Client: A leucine in one loop of my target, a plasmid stabilization protein from Actinomycetes, is ringed by side chains from my starting nanobody.

The target sequence is: MSDWTWEYLPDAENVVGGLDPQIKHDVERLAQRLADAAAVKYLGDPPIHESGVSRLLDHAEGRLIVWYQEHRRLTTVLIIRVQHWPESDAP

The nanobody sequence is: EVQLVESGGGVVQPGGSLRLSCVASRIDFSILYMAWYRQTPGNQRDWLATISNKGRTSYADSVKGRFTVSRDNAKNTVYLQMNSLRPEDTALYYCRDDIFDYWGQGTLVTVSS

Here is the predicted structure of the unmutated complex.
Amino acid sequence: MSDWTWEYLPDAENVVGGLDPQIKHDVERLAQRLADAAAVKYLGDPPIHESGVSRLLDHAEGRLIVWYQEHRRLTTVLIIRVQHWPESDAP
Amino acid sequence: EVQLVESGGGVVQPGGSLRLSCVASRIDFSILYMAWYRQTPGNQRDWLATISNKGRTSYADSVKGRFTVSRDNAKNTVYLQMNSLRPEDTALYYCRDDIFDYWGQGTLVTVSS
């Protein structure tokens, strides 16, 4: 059974360092869901060719877009870029 | 231009050891996931080992326990320590960058009696 995890690439400061703590928490919850989804997607362990790294993927949810890759040889979702549109407080 | 340059190949007896090096230039090595492959004539490249930017590793079953991948980010270098070498390990060995898909030109390892 493959244990899928996720990591920021290159690190948290570069990817989410400018985001409010709540938004960073939301990204990390989403990253975990993407890792869990990858575990299901690759259930049955299909053949891996070359590096086993997916093309750049994106996931949009509410005011958040995350760009990521799935690295099969390390069973890791790589979180590469995050964009967030802040909410307006104006009525 | 980005360059990956392998070195350390040579001729070694069965049961011997070699350490391969791959030096990256003109790229931010600290973000790279690096891998080693090998190739024999008439065959596609075989994956051997991968190392993340933070040092997490994965190995092909054929080399697990005999080969160790490591990295030194200060030297922009990834290594492949090859122990208990066998004649079937004879091949051209390549390093690869899994993030931007650059390949080295290869270094030849020959294991013969």

Consultant: That is the target's Leu74, numbering sequentially along each chain. All structures here are computed, and every effect on binding is a model's judgment of the interface, not a measurement.

Client: Take the starting binder as the reference. What about aspartate in place of Tyr33 and valine in place of Ile99? Tyr33, in CDR1, hydrogen-bonds to target Glu7 and packs against Leu9, His71, Leu74 and Leu78. Ile99, in CDR3, touches Leu9.

Consultant: Predicted binding is essentially unchanged, so the reference stays. Both smaller residues largely lose touch with the target, but new framework contacts with target Ile48 and His49 may compensate.

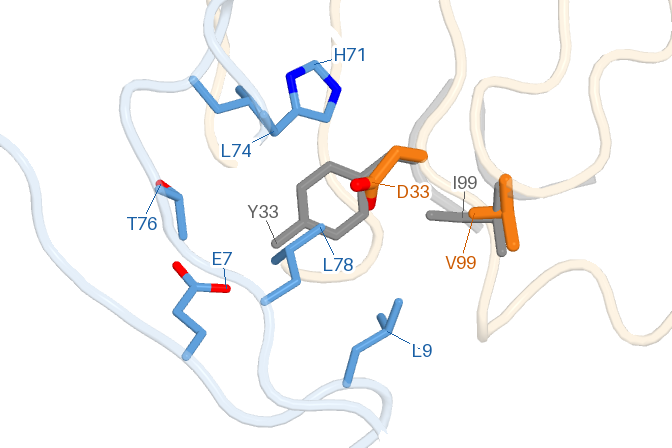
Aspartate at 33 and valine at 99 near target Glu7, Leu9, His71 and Leu74, with old side chains gray, new ones orange and target residues blue. Throughout, dashed lines are the polar contacts of just the one model drawn; a bond that most other predictions lack is treated as absent in the text.

Client: And proline in place of Thr57, which grazes target Leu74 from CDR2, with glutamate in place of Asp98, which hydrogen-bonds to target His71 from CDR3?

Consultant: Predicted binding is improved, and this mutant becomes the reference. Glu98 keeps the bond and also reaches target Val53, while the framework engages Ile48 and His49. The longer side chain may help, though either change could be responsible.

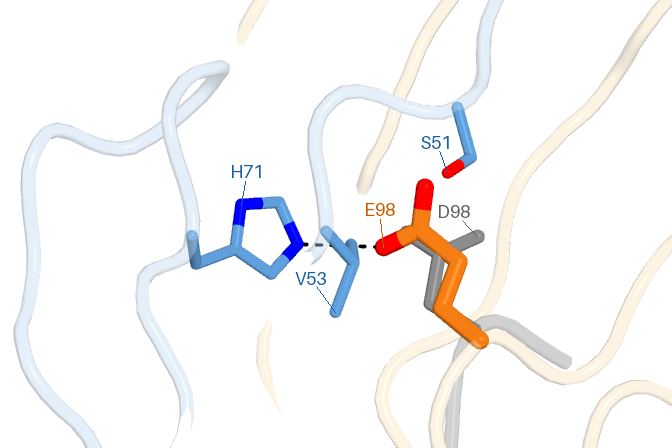
Glutamate at 98 with target Ser51, Val53 and His71.

Client: What about valine in place of Asn53, now just brushing target Leu9 and Pro10, and leucine in place of Ile99, which rests on Leu9?

Consultant: Predicted binding is sharply reduced, with no dependable docking arrangement. Losing a polar group or altering the branching could matter, but the changes cannot be separated.

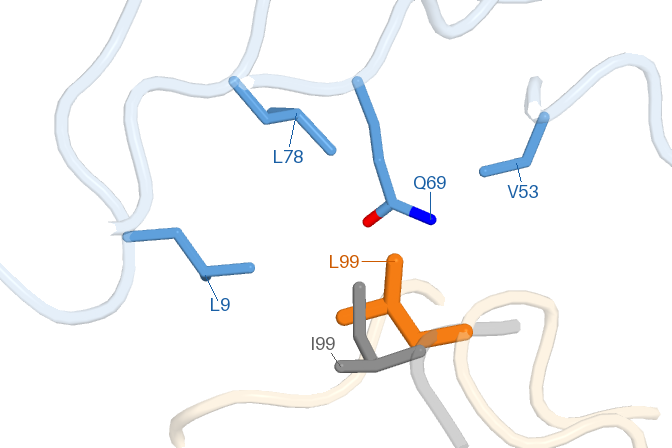
Leucine at 99 with target Leu9, Val53, Gln69 and Leu78.

Client: How about tryptophan in place of Tyr33, which bonds to target Glu7 and lies against His71 and the leucines?

Consultant: Here predicted binding is greatly reduced, and the model cannot place the binder reliably. The larger ring may be hard to accommodate in this particular reference.

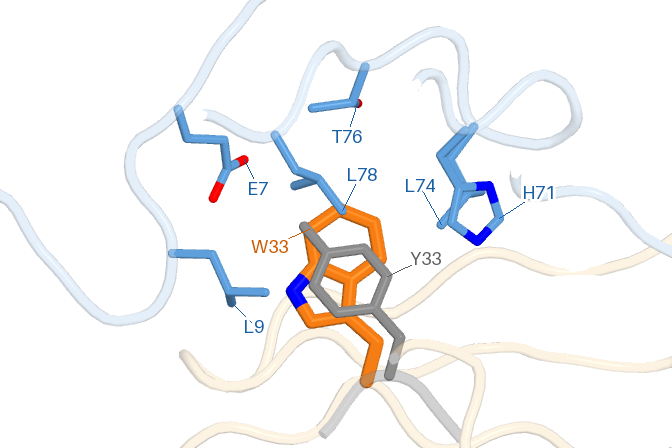
Tryptophan at 33 among target Glu7, Leu9, His71, Leu74 and Leu78.

Client: And glycine in place of Asp101, a CDR3 residue with no lasting target contact?

Consultant: Predicted binding is greatly improved, making this the reference. Gly101 stays clear of the target too, but binder Tyr37 now packs against Ser51 and the Ile99 backbone bonds to target Gln69, while Glu98 loses its His71 bond. Added flexibility or the removed charge may let CDR3 settle differently.

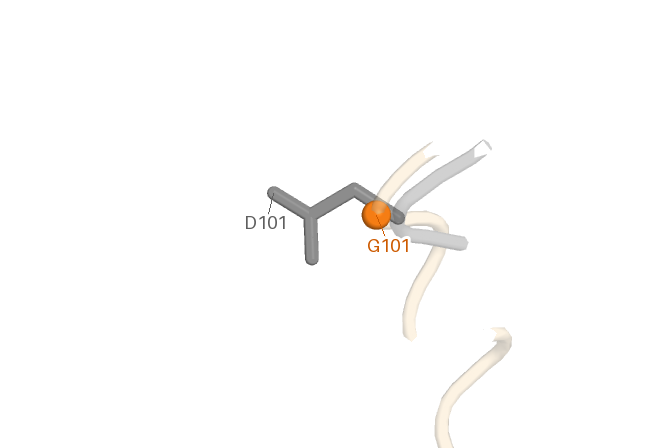
Glycine at 101, with no target residue near enough to draw.

Client: What about tyrosine in place of Ile31, which sits on target Pro10, and asparagine in place of Ile99, which contacts Leu9 and, through its backbone, Gln69?

Consultant: This mutant has much reduced predicted binding. Tyr31 still meets Pro10, and Asn99 adds a bond to Gln69 but leaves Leu9. A polar group may be a poor trade for that packing, or the tyrosine may be too bulky.

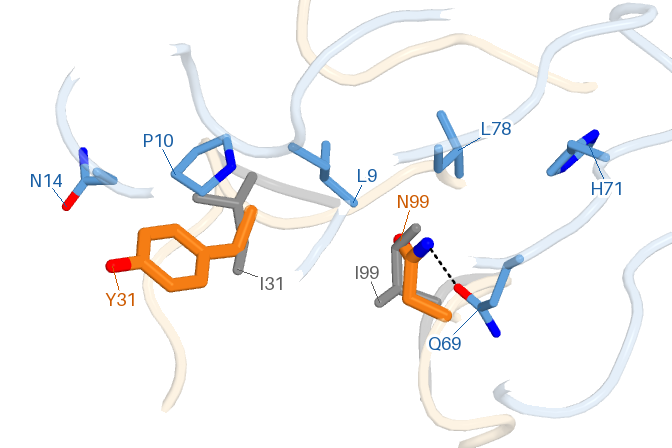
Asparagine at 99 and tyrosine at 31 near target Leu9, Pro10 and Gln69.

Client: And threonine in place of Ser52, in CDR2 at the edge of target Leu74?

Consultant: Predicted binding is steeply reduced. Thr52 hardly touches Leu74 either, but binder Arg56 loses its packing and backbone bond there, and Asp46 leaves target Ile48. The extra methyl may distort CDR2.

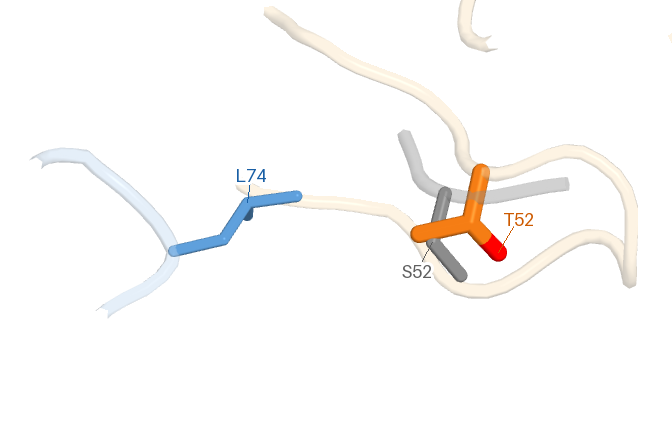
Threonine at 52 beside target Leu74.

Client: What about tryptophan in place of Tyr33, now packed against target His71, Leu74 and Leu78, together with alanine in place of Pro57, which skims Leu74?

Consultant: The pair gives improved predicted binding and becomes the reference. Trp33 keeps those contacts and extends to target Thr76, and binder Asn53 bonds to the Pro10 backbone. Since tryptophan fared badly earlier, Ala57, Gly101 or both may help accommodate the broad ring.

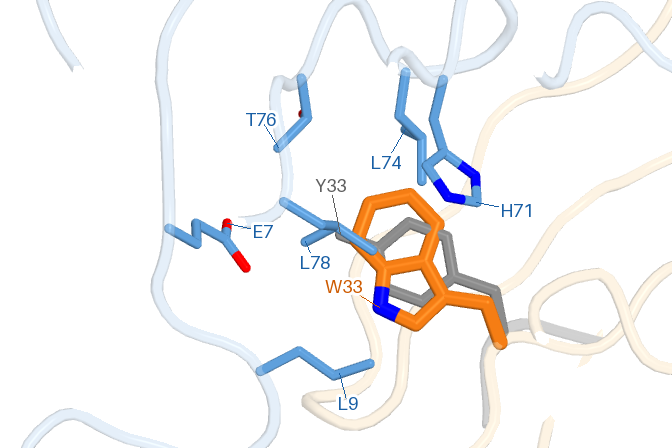
Tryptophan at 33 with target His71, Leu74, Thr76 and Leu78.

Client: And isoleucine in place of Thr50, in light contact with target Arg73 and Leu74?

Consultant: Predicted binding stays about level, so the reference stands. Ile50 packs against both, but binder contacts with Pro10, Ile48 and Val53 loosen, perhaps cancelling the gain.

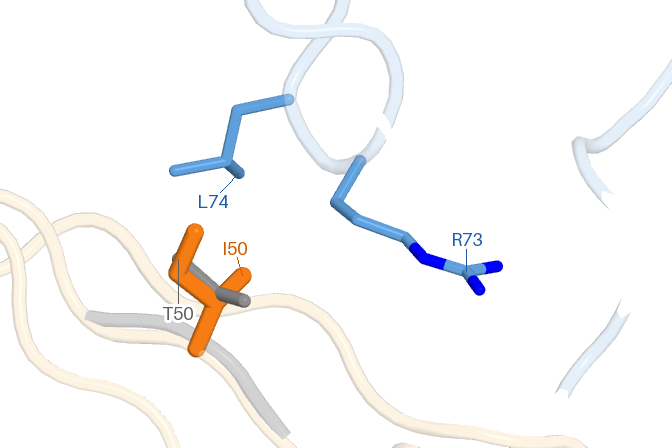
Isoleucine at 50 with target Arg73 and Leu74.

Client: What about leucine in place of Ile31, on target Pro10, and tyrosine in place of Arg56, which forms a salt bridge with Glu7 and a hydrogen bond with Thr76?

Consultant: Predicted binding is heavily reduced, and no trustworthy complex emerges. Tyrosine cannot supply the charge opposite Glu7, a plausible cause, although Leu31 may contribute.

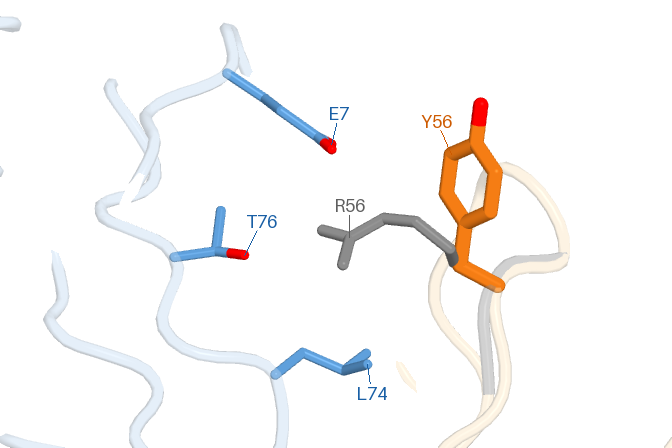
Tyrosine at 56, laid onto the reference's pose, near target Glu7, Leu74 and Thr76.

Client: And serine in place of Ala57, barely against target Leu74, with leucine in place of Ser58, which touches Leu74 and bonds to the Arg73 backbone?

Consultant: There is a large reduction in predicted binding. Ser57 has no stable contact, Leu58 keeps only the packing, and binder Arg56 loses its bond to Thr76. Leucine's bulk may displace CDR2, but Ser57 could share the blame.

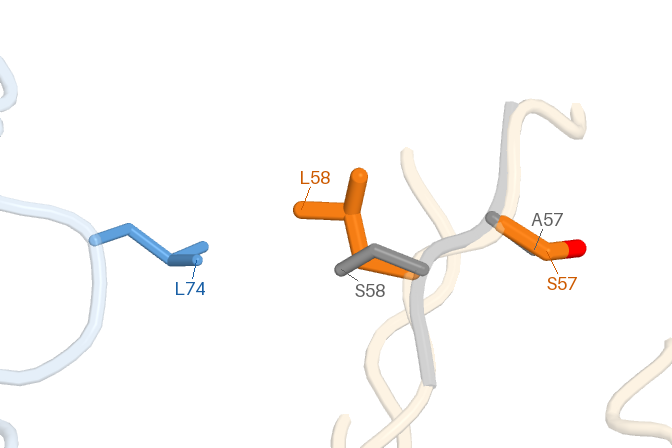
Leucine at 58 and serine at 57 near target Leu74, with the old binder laid onto the new pose.

Client: How about valine in place of Ile31, against target Pro10, and tyrosine in place of Glu98, against target Val53?

Consultant: The binder's placement becomes uncertain, and predicted binding is far reduced. Valine shortens the reach toward Pro10, while tyrosine swaps a flexible acid for a bulky ring. Either might be responsible.

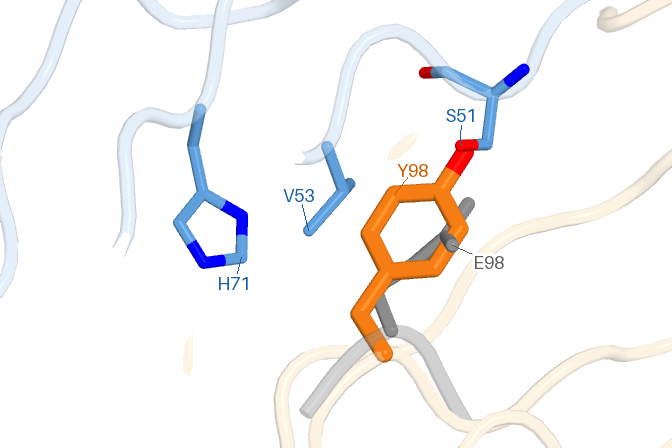
Tyrosine at 98, laid onto the reference's pose, near target Ser51, Val53 and His71.

Client: What about leucine in place of Asn53, which touches target Leu9 and bonds to the Pro10 backbone, and valine in place of Arg56, the partner of Glu7 and Thr76?

Consultant: Predicted binding is severely reduced, without a convincing pose. Neither new side chain can hydrogen-bond, which probably leaves this polar edge of the site unsatisfied.

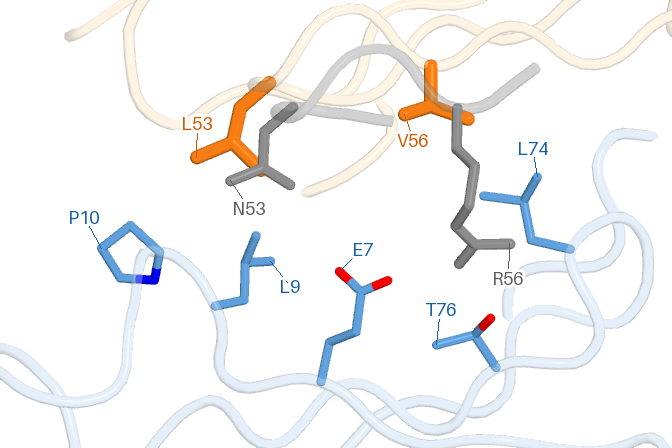
Leucine at 53 and valine at 56 near target Glu7, Leu9, Pro10 and Thr76.

Client: And glutamine in place of Trp33, which covers target His71, Leu74, Thr76 and Leu78?

Consultant: That leaves predicted binding much reduced. Gln33 bonds to His71 and touches Leu78, but gives up Leu74 and Thr76. This reference seems to depend on the ring's coverage, although the starting design tolerated aspartate here alongside Val99.

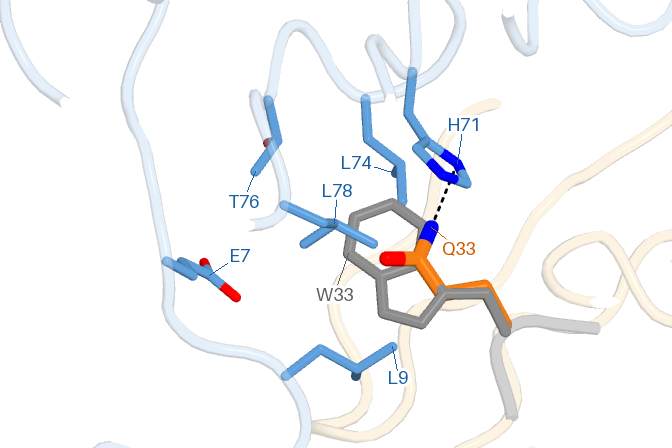
Glutamine at 33 with target His71, Leu74, Thr76 and Leu78.

Client: What about aspartate in place of Glu98, which leans on target Val53?

Consultant: Predicted binding is strongly reduced. Asp98 touches Val53 and His71, but the framework loses contacts with target Ile48, His49 and Ser51. The charge is the same, so length probably matters, perhaps by setting how the framework meets that loop.

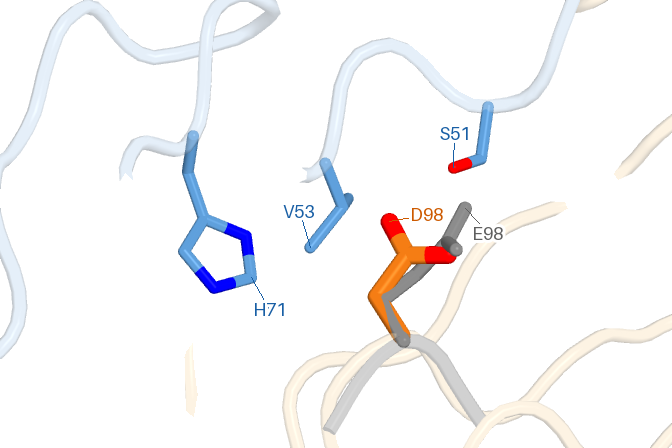
Aspartate at 98 with target Ser51, Val53 and His71.

Client: And glycine in place of Ser58, with its bond to the target's Arg73 backbone and its contact with Leu74?

Consultant: Predicted binding is about the same, and the reference holds. Gly58 loses the bond and only grazes Leu74, which binder Thr50 now packs against. Staying small seems to matter more here than the hydrogen bond.

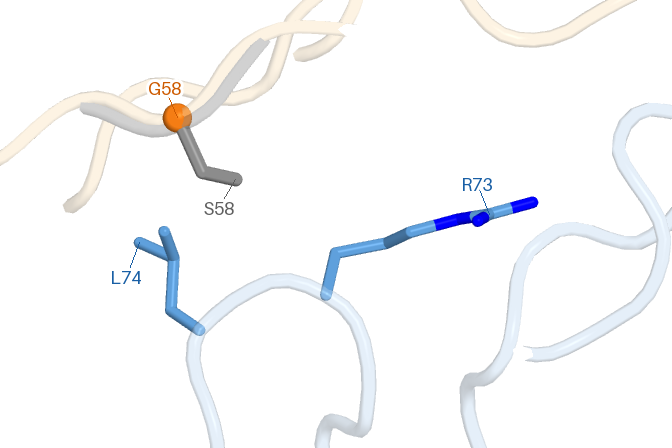
Glycine at 58 near target Arg73 and Leu74.

Client: Which design comes out best overall?

Consultant: The one carrying Trp33, Ala57, Glu98 and Gly101, with a confidently modelled interface and greatly improved predicted binding over the start.

Its sequence is: EVQLVESGGGVVQPGGSLRLSCVASRIDFSILWMAWYRQTPGNQRDWLATISNKGRASYADSVKGRFTVSRDNAKNTVYLQMNSLRPEDTALYYCRDEIFGYWGQGTLVTVSS

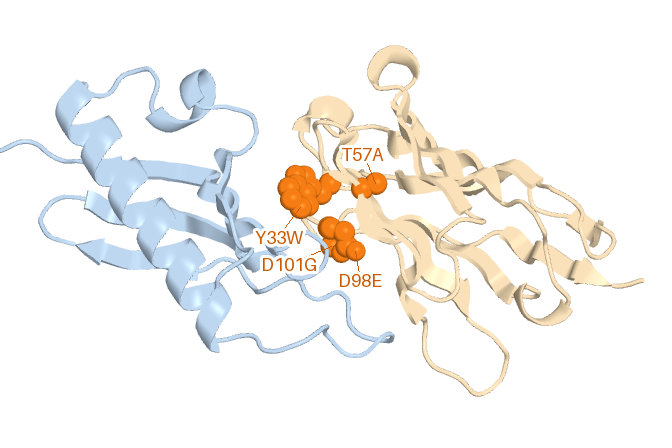
The whole final complex, with the target pale blue, the binder pale orange and side chains that differ from the start as orange spheres.

Client: So what does this target want from a binder?

Consultant: The predictions favor a broad aromatic ring at binder position 33 over target His71, Leu74, Thr76 and Leu78, with tryptophan succeeding in the company of Ala57 and Gly101. They favor glutamate at 98 beside target Val53, and glycine over aspartate at 101, with framework Tyr37, Gln44, Asp46 and Trp47 lying along the target loop from Ile48 to Ser51.

They also support keeping Arg56 opposite target Glu7, polar Asn53 by the Pro10 backbone, and isoleucines at 31 and 99 against Pro10 and Leu9, though these were only changed in pairs. They argue against extra bulk at 52 and probably 58, glutamine at 33 and a shorter acid at 98. Added contacts are no guarantee, since a local gain can come with losses elsewhere in the modelled interface.